# Mutations in a nanobody directed at a DUF721 domain-containing protein

Target, a DUF721 domain-containing protein from Coxiellaceae (possibly a single domain of it): MQTHDPKSIKQCFQSRSLRLIVQQVRKILAIEKCLNQILPTEIISHYRIVNISQKTLILQLENSALATRVYYLIPHLLEQFTKQKLIGIQKVQCKVCPDFHRVKI

Starting nanobody, numbered sequentially along the chain: QVQLVESGGGLVQAGGSLRLSCAASGFTLSRLSVYWYRQAPGKEREWVAAITGSFDLAEYADSVKGRFTISRDNAKNTVYLQMNSLKPEDTAVYYCYVFIGRDYWGQGTQVTVSA

In silico complex, binder last:
């Protein structure tokens, strides 16, 4: 990660998780495209995929209000992942990160 | 109004370099997946490169790996495609693309690589 504070990145998720997400860049692109078809426009630039492992997608949101909105969309997201044959995602979790905007380039 | 504008295309000799820019107005590119596509005359539009919204991770079509680099400058609301070691086969109109509820395409910028 270029100009990101390494401490902030590790604070939001484990360094092992970051290595896994780097190895899955094409999967991340596919999932982001699917999410951006479903999520309301005001959420699209305010989330990050921070983990894809053990059939679980973990999303980081800017604040609890956005996380709540995404939480209620999870059943629809899972339905669409199945229809688009996105590999093995069976659960979506939402996290709120206090330093979401801290890393700027 | 939401708009994407590509620039930086031109005529270059094989082995040369160009840097394309995709500047957005009316919305912020930060944390959005941004894609570069290209279309040669008489061919279908093909994907070239993408940068993820999550942590600016990059991926490339096999035909351009090692030669092209995608990057983002949030302060300028711009995504770049650095194209090195250009080949005549890279000749095409290059488009940037985002999806935010619907498709948004730039107007395209012509890249011509002469032998």
């Amino acid at each position: 990660m270029q100009t990101h504070d390494p401490k902030s990145i590790k604070q939001c998720f484990q360094s092992r998780s970051l290595r896994l997400i780097v190895q899955q860049v094409r999967k991340i692109l596919a999932i982001e495209k699917c999410l951006n078809q479903i999520l309301p426009t005001e959420i699209i630039s305010h989330y990050r995929i921070v983990n894809i492992s053990q059939k679980t997608l973990i999303l980081q949101l800017e604040n609890s209000a956005l996380a709540t909105r995404v939480y209620y969309l999870i059943p629809h997201l899972l339905e669409q992942f199945t229809k688009q044959k996105l590999i093995g995602i069976q659960k979506v979790q939402c996290k709120v990160c206090p330093d979401f905007h801290r890393v700027k380039i | 109004q939401v708009q994407l504008v590509e620039s930086g295309g031109g005529l270059v000799q094989a082995g040369g370099s160009l840097r394309l820019s995709c500047a957005a107005s009316g919305f912020t590119l930060s944390r959005l997946s941004v894609y570069w596509y290209r279309q040669a005359p008489g061919k279908e539009r093909e994907w070239v490169a993408a940068i993820t919204g999550s942590f600016d991770l990059a991926e490339y079509a096999d035909s351009v790996k090692g030669r092209f680099t995608i990057s983002r400058d949030n302060a300028k609301n711009t995504v770049y495609l650095q194209m090195n070691s250009l080949k005549p086969e890279d000749t095409a109109v290059y488009y940037c693309y985002v999806f935010i509820g619907r498709d948004y395409w730039g107007q395209g910028t012509q890249v011509t690589v002469s032998a």

All structures and binding outcomes described here were computed, and none was measured.

Trial 1. The mutation p.Ser33Pro replaced a CDR1 serine that hydrogen-bonded to target Glu32. Predicted affinity was maintained, and the starting design was kept. Proline only grazed target Leu29, Glu32 and Asn36, which suggested that the hydrogen bond was dispensable when the replacement was compact.

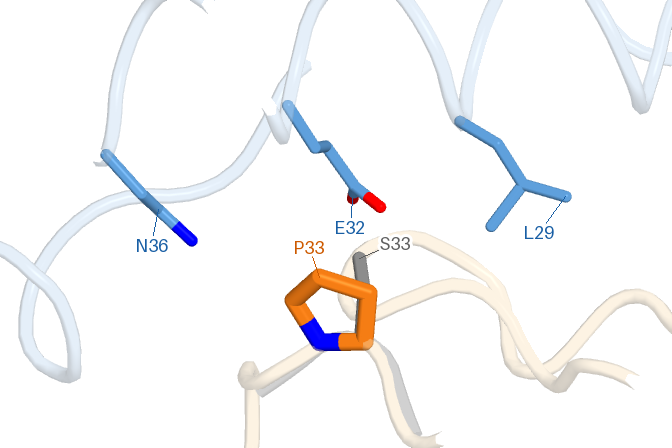
Close-up of p.Ser33Pro, with the old side chain in gray, the new one in orange, and target Leu29, Glu32 and Asn36 in blue. The close-ups each come from a single predicted structure, whose polar contacts are dashed; the description keeps to bonds found in a majority of the models.

Trial 2. In CDR1, p.Ser30Glu added a negative charge at a position in marginal contact with target Ser45. Predicted binding moved upward, and the variant became the best design so far. Glu30 was just as peripheral, but binder Phe55 gained packing against target Val103 and Ile105, while binder Leu57 exchanged target Ile21 for Ile105. The glutamate's own contacts did not explain the gain.

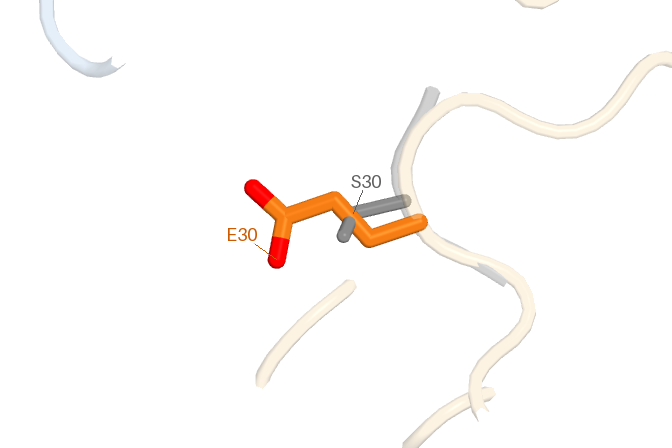
Close-up of p.Ser30Glu, with no target residue near enough to be drawn.

Trial 3. The mutation p.Gly53Asp altered a CDR2 glycine whose backbone hydrogen-bonded to target Glu32. It rendered the binder far less potent in the prediction and was discarded. No reliable binding pose emerged. Aspartate probably crowded a close backbone approach and brought a negative charge next to that of Glu32.

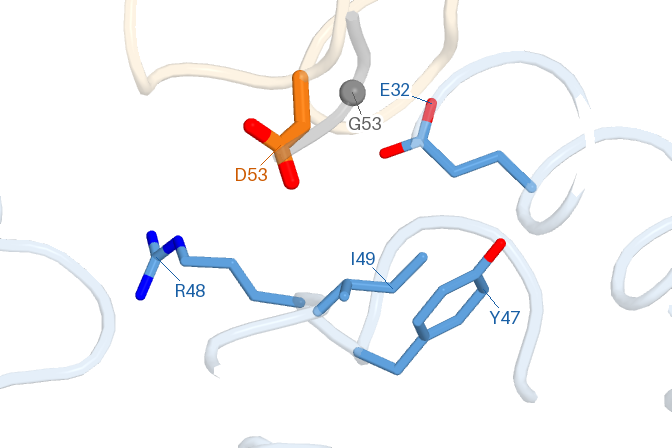
Close-up of p.Gly53Asp laid onto the earlier design's pose, with target Glu32, Tyr47, Arg48 and Ile49.

Trial 4. In CDR3, p.Gly101Arg replaced a glycine that lightly brushed target Asn36 and Ile44. Computationally, the variant bound favorably compared with the best design so far and succeeded it. Arg101 formed a backbone-to-backbone hydrogen bond with target Asn36, hydrogen-bonded to the backbone of Ile38 and Leu39, and packed against Leu39 and Ile44. Binder Phe99 also reached target Lys33, although binder Ser33 lost its bond to Glu32. A long hydrogen-bond donor appeared to suit the exposed backbone where this target helix gave way to a loop.

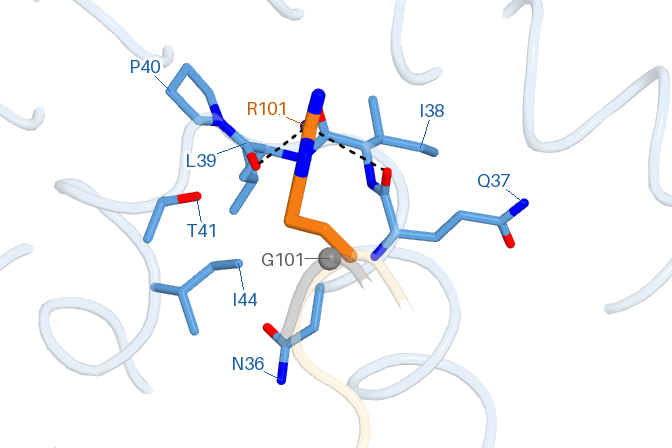
Close-up of p.Gly101Arg with target Asn36, Ile38, Leu39 and Ile44.

Trial 5. The mutation p.Ile100Phe enlarged a CDR3 residue that packed against target Ile44. Predicted affinity decreased, and isoleucine was retained. The ring contacted target Thr41 as well as Ile44, but neighboring binder Arg101 shifted toward Thr41 and lost its hydrogen bonds to Asn36 and Ile38. The added bulk may have disturbed the loop, costing more than the extra packing supplied.

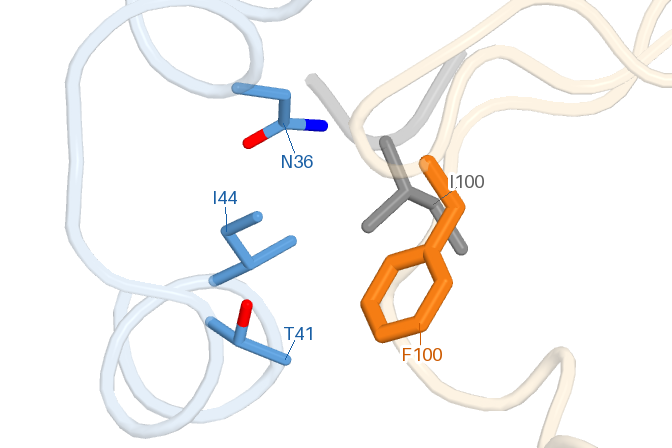
Close-up of p.Ile100Phe with target Asn36, Thr41 and Ile44.

Trial 6. The mutation p.Ser33Arg placed a long, positive side chain in CDR1, where serine now only skirted target Leu29 and Glu32. Predicted binding fell sharply, and the mutation was dropped. The complex could not be modelled with confidence. Although pairing with Glu32 was chemically plausible, arginine probably lacked room against the helix, and target Lys33 may have repelled it.

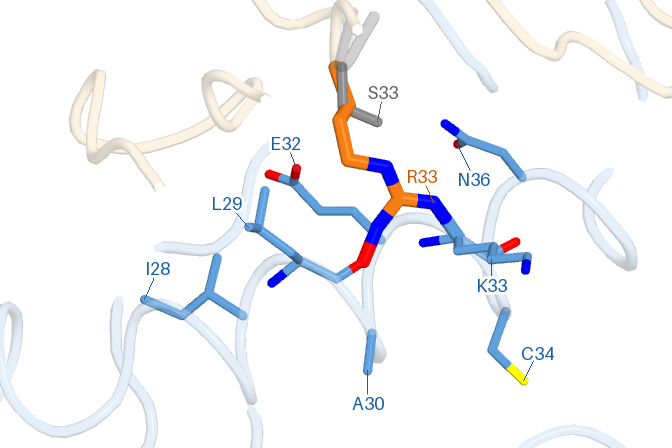
Close-up of p.Ser33Arg with target Leu29, Glu32, Lys33 and Asn36.

Trial 7. In CDR2, p.Phe55Lys replaced a ring that packed against target Arg48, Val50 and Ile105. The change made the binder less potent in the model and was not kept. Lysine hydrogen-bonded to the backbone of Val50 but lost the ring's packing. Binder Arg31 and Leu32 also lost contacts with target Ser45, as did binder Leu57 with Ile105. A positive charge seemed poorly suited to a largely nonpolar site bordered by an arginine.

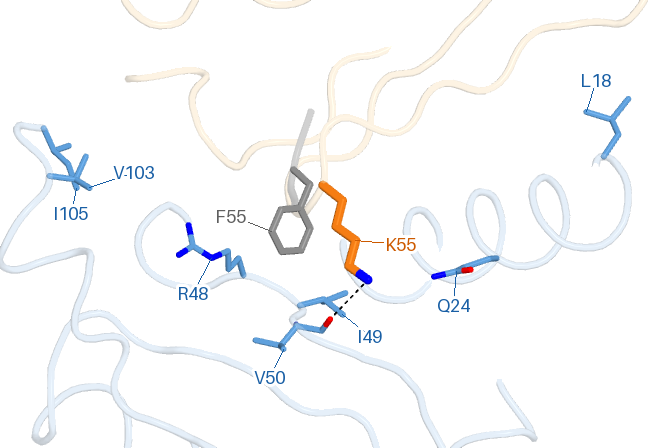
Close-up of p.Phe55Lys with target Arg48, Val50, Val103 and Ile105.

Trial 8. The mutation p.Ala58Val enlarged a CDR2 residue at the fringe of target Val25. The variant was computed to bind comparably to the best design so far, which stayed in place. Valine made no closer contact than alanine had, so the position probably contributed little to the interface.

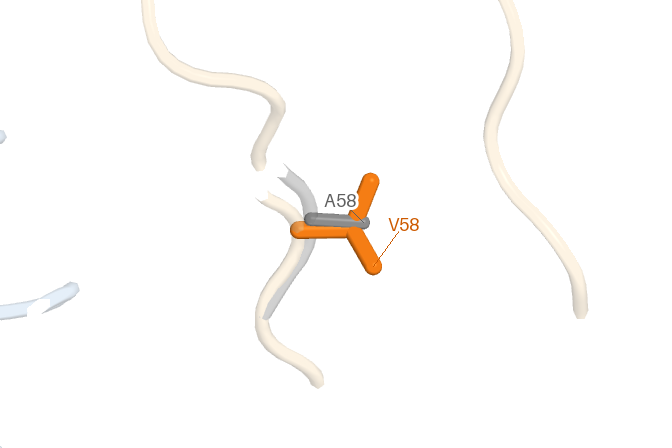
Close-up of p.Ala58Val, with no target residue within drawing range.

Trial 9. The mutation p.Arg101Glu reversed the charge of the CDR3 residue that hydrogen-bonded to the backbone of target Asn36, Ile38 and Leu39 and packed against Leu39 and Ile44. Predicted affinity decreased greatly, and arginine was retained. Glutamate lost all of these interactions and merely grazed target Thr41. A carboxylate cannot donate hydrogen bonds and was probably repelled by the partially negative carbonyl oxygens at the helix end.

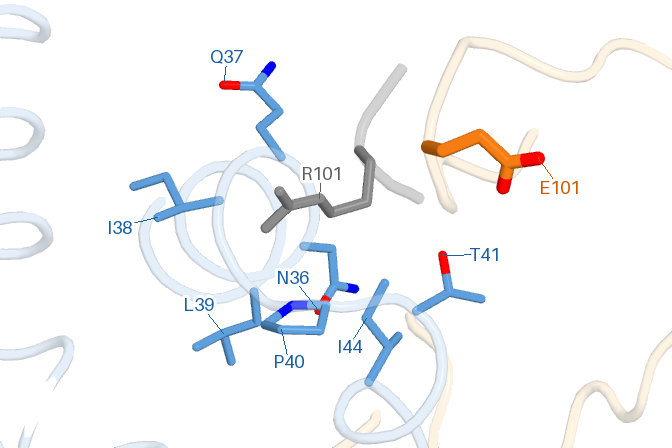
Close-up of p.Arg101Glu with target Asn36, Ile38, Leu39, Thr41 and Ile44.

Trial 10. With p.Arg101Gln, a neutral amide replaced the same arginine, which lay along target Asn36, Ile38, Leu39 and Ile44. Predicted binding showed no clear movement, and the best design so far was unchanged. Glutamine kept the hydrogen bonds to the backbone of Asn36 and Leu39 but lost the Ile38 bond and the packing. Taken with the glycine and glutamate results, this suggested that donating a hydrogen bond mattered more than carrying a positive charge.

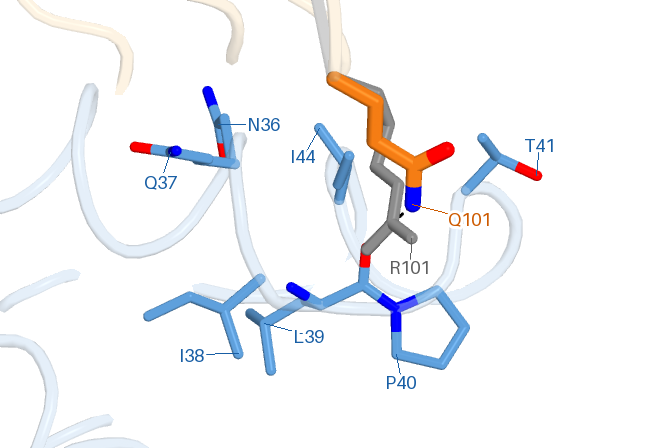
Close-up of p.Arg101Gln with target Asn36, Ile38, Leu39 and Ile44.

Trial 11. In CDR3, p.Phe99Val shrank a residue that packed against target Lys33, Asn36 and Gln37. It rendered the binder more potent in the prediction and was carried forward. Valine kept the same partners, and binder Ser33 came to rest against target Glu32, while binder Leu32 and Ile100 lost their packing on target Ser45 and Ile44, respectively. The smaller side chain may have fitted this polar helical surface more easily, although the contacts alone did not establish why.

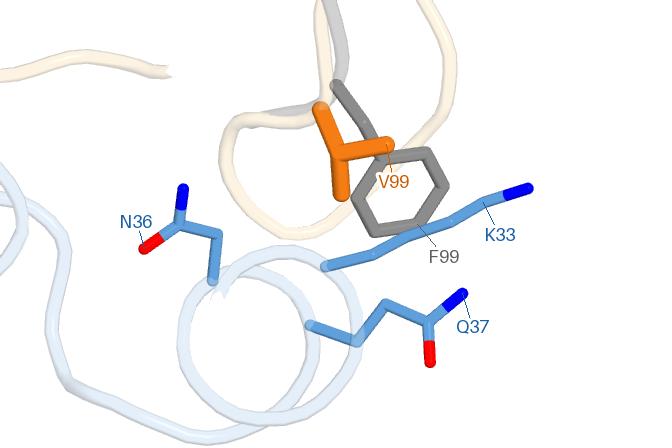
Close-up of p.Phe99Val with target Lys33, Asn36 and Gln37.

Trial 12. The mutation p.Ala58Gly removed the CDR2 methyl group that lay at the edge of target Val25. Computationally, the variant bound about as well as the best design so far and was not adopted. Contact with Val25 remained marginal. The similar results for glycine, alanine and valine implied little preference among small residues here.

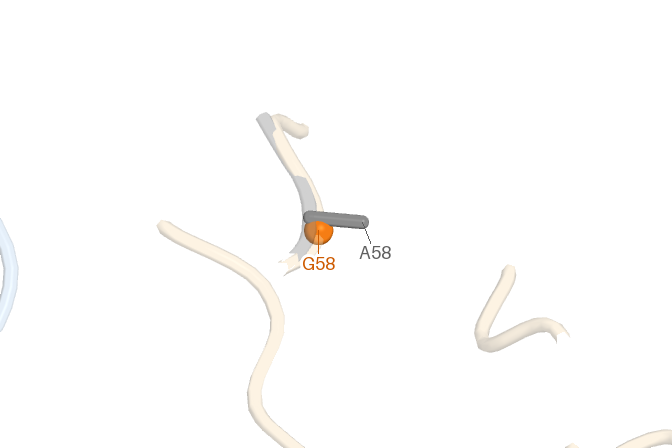
Close-up of p.Ala58Gly, with no target residue close enough to appear.

Trial 13. The mutation p.Phe55Leu replaced the CDR2 ring, which by then packed against target Ile9, Leu18, Ile21, Arg48, Val50, Val103 and Ile105. Predicted affinity was maintained, and phenylalanine stayed. Leucine contacted only Arg48 and Ile105. Since leucine was tolerated and lysine was not, nonpolar character appeared more important than aromaticity or the extent of contact.

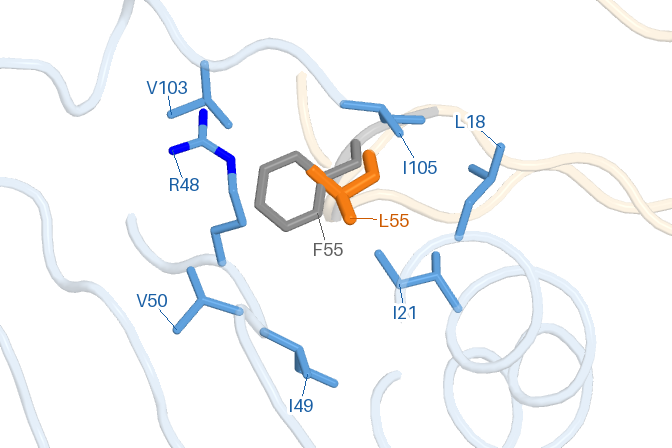
Close-up of p.Phe55Leu with target Leu18, Ile21, Arg48, Val50, Val103 and Ile105.

Trial 14. In CDR2, p.Gly53Trp put a large ring on the glycine whose backbone bonded to target Glu32. Predicted binding moved downward, and the variant was set aside. Tryptophan kept that bond, added another to the backbone of target Tyr47, and packed against target Arg48, Phe100 and Arg102. Around it, binder Arg31 formed a salt bridge with target Glu62 and binder Phe55 reached Ile28 and Ile49, while binder Ser33 and Ser54 lost packing on Glu32 and Arg48, respectively. Both substitutions at this position fared worse than glycine, suggesting that a side chain disturbed the loop's fit even when it added contacts.

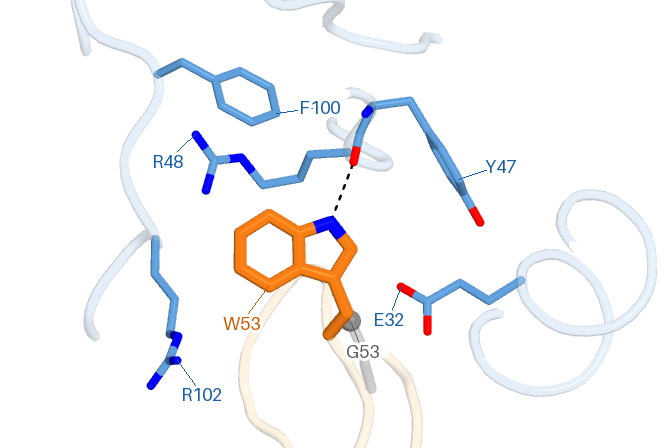
Close-up of p.Gly53Trp with target Glu32, Tyr47, Arg48, Phe100 and Arg102.

Trial 15. The mutation p.Ala50Tyr enlarged a CDR2 residue that packed against target Leu29. It left the binder far less potent in the prediction and was rejected. The model found no dependable arrangement of the two proteins. Leu29 probably approached the nanobody too closely to leave space for an aromatic ring.

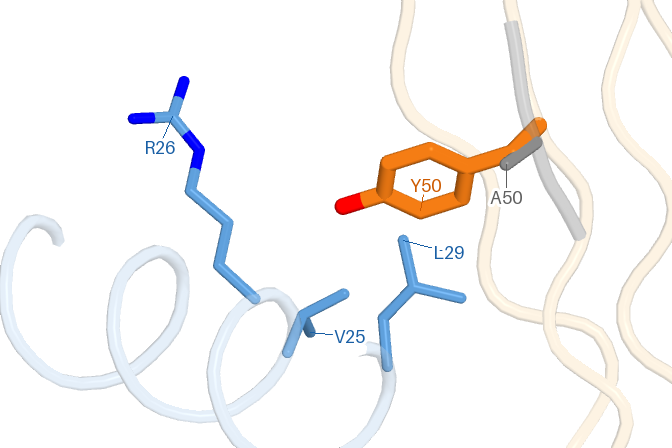
Close-up of p.Ala50Tyr with target Val25, Arg26 and Leu29.

Trial 16. The mutation p.Ala50Pro introduced a rigid residue at the same point of contact with target Leu29. Computed binding was comparable to that of the best design so far, and alanine was kept. Proline still packed against Leu29, consistent with a site that accepted compact side chains. Binder Glu59 lost its packing on target Val25 and binder Tyr60 lost its backbone bond to target Arg26. These losses may have been offset as binder Lys65 moved away from the like charge of Arg26.

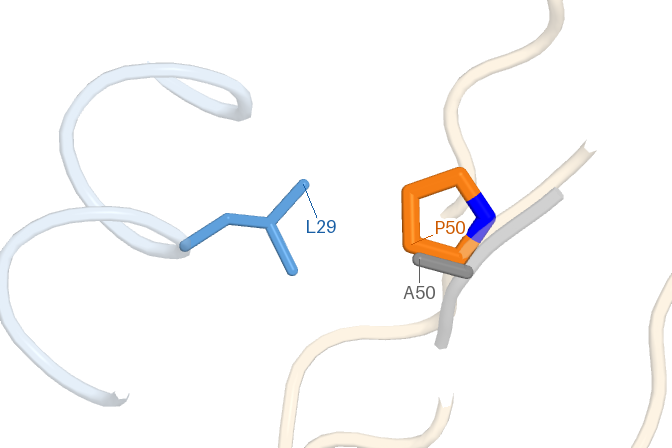
Close-up of p.Ala50Pro with target Leu29.

Trial 17. In CDR2, p.Ser54Ile replaced a serine that hydrogen-bonded to target Glu32 through both backbone and side chain, bonded to the backbone of Ile49, and packed against Arg48 and Ile49. Predicted affinity decreased markedly, and serine was retained. Isoleucine kept only the Arg48 packing. Binder Gly53 also lost its bond to Glu32, and binder Thr52 and Ser33 lost packing on Ile28 and Glu32, respectively. The small hydroxyl side chain had probably anchored the loop between the target's helix and strand, a role that a branched hydrocarbon could not fill.

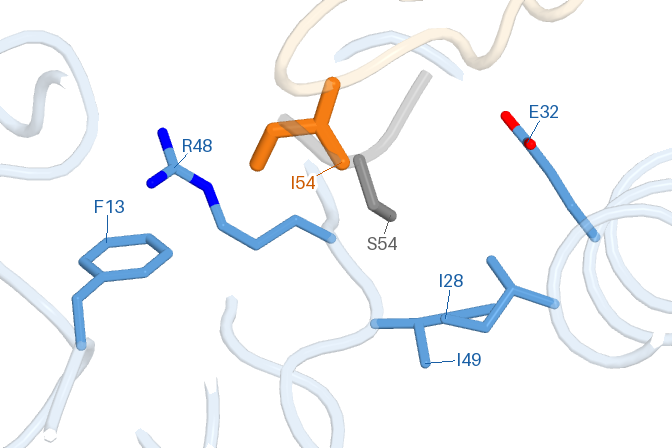
Close-up of p.Ser54Ile with target Ile28, Glu32, Arg48 and Ile49.

Trial 18. The mutation p.Ser33Arg was tested again, now in the design carrying Val99, where the CDR1 serine packed against target Glu32. Predicted binding dropped steeply, and the mutation was discarded. Once more, no trustworthy pose was obtained. Its poor showing in both backgrounds, alongside the earlier tolerance of proline, pointed to limited space at this position.

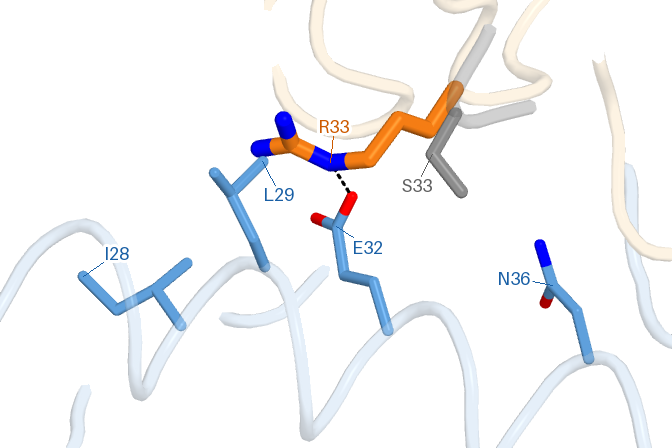
Close-up of p.Ser33Arg with target Ile28, Leu29, Glu32 and Asn36.

The best design overall combined p.Ser30Glu, p.Phe99Val and p.Gly101Arg. It was predicted to bind far better than the starting nanobody, and its interface was modelled with confidence.

Final sequence: QVQLVESGGGLVQAGGSLRLSCAASGFTLERLSVYWYRQAPGKEREWVAAITGSFDLAEYADSVKGRFTISRDNAKNTVYLQMNSLKPEDTAVYYCYVVIRRDYWGQGTQVTVSA

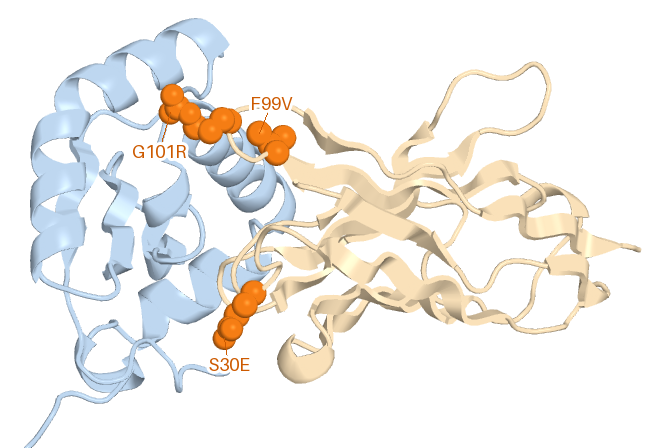
The final complex, with the target in pale blue, the binder in pale orange, and the side chains that differ from the start as orange spheres.

The predictions favored a binder that fitted closely along the target helix bearing Leu29 and Glu32. In CDR2, this meant glycine at position 53 and serine at 54, hydrogen-bonded to target Glu32 and, through the serine, to the backbone of Ile49. Binder position 55 needed a nonpolar residue, phenylalanine or leucine, for the patch around target Arg48, Val50 and Ile105. Binder positions 33 and 50 called for compact side chains, whereas 58 accepted each small residue tried. Untested contacts in the final model included binder Tyr35 and Thr52 against target Leu29, binder Leu57 against Val22 and Val25, and a salt bridge from binder Glu59 to target Arg26.

In CDR3, the predictions favored valine over phenylalanine at 99, isoleucine over phenylalanine at 100, and a long hydrogen-bond donor, arginine or glutamine, at 101 to meet the target backbone from Asn36 to Leu39. Glutamate at CDR1 position 30 was also favored, for reasons that remained unclear. The changes the predictions disfavored were bulk at binder positions 33, 50 and 53, negative charge at 53 or 101, positive charge at 55, and a hydrophobic replacement for the serine at 54.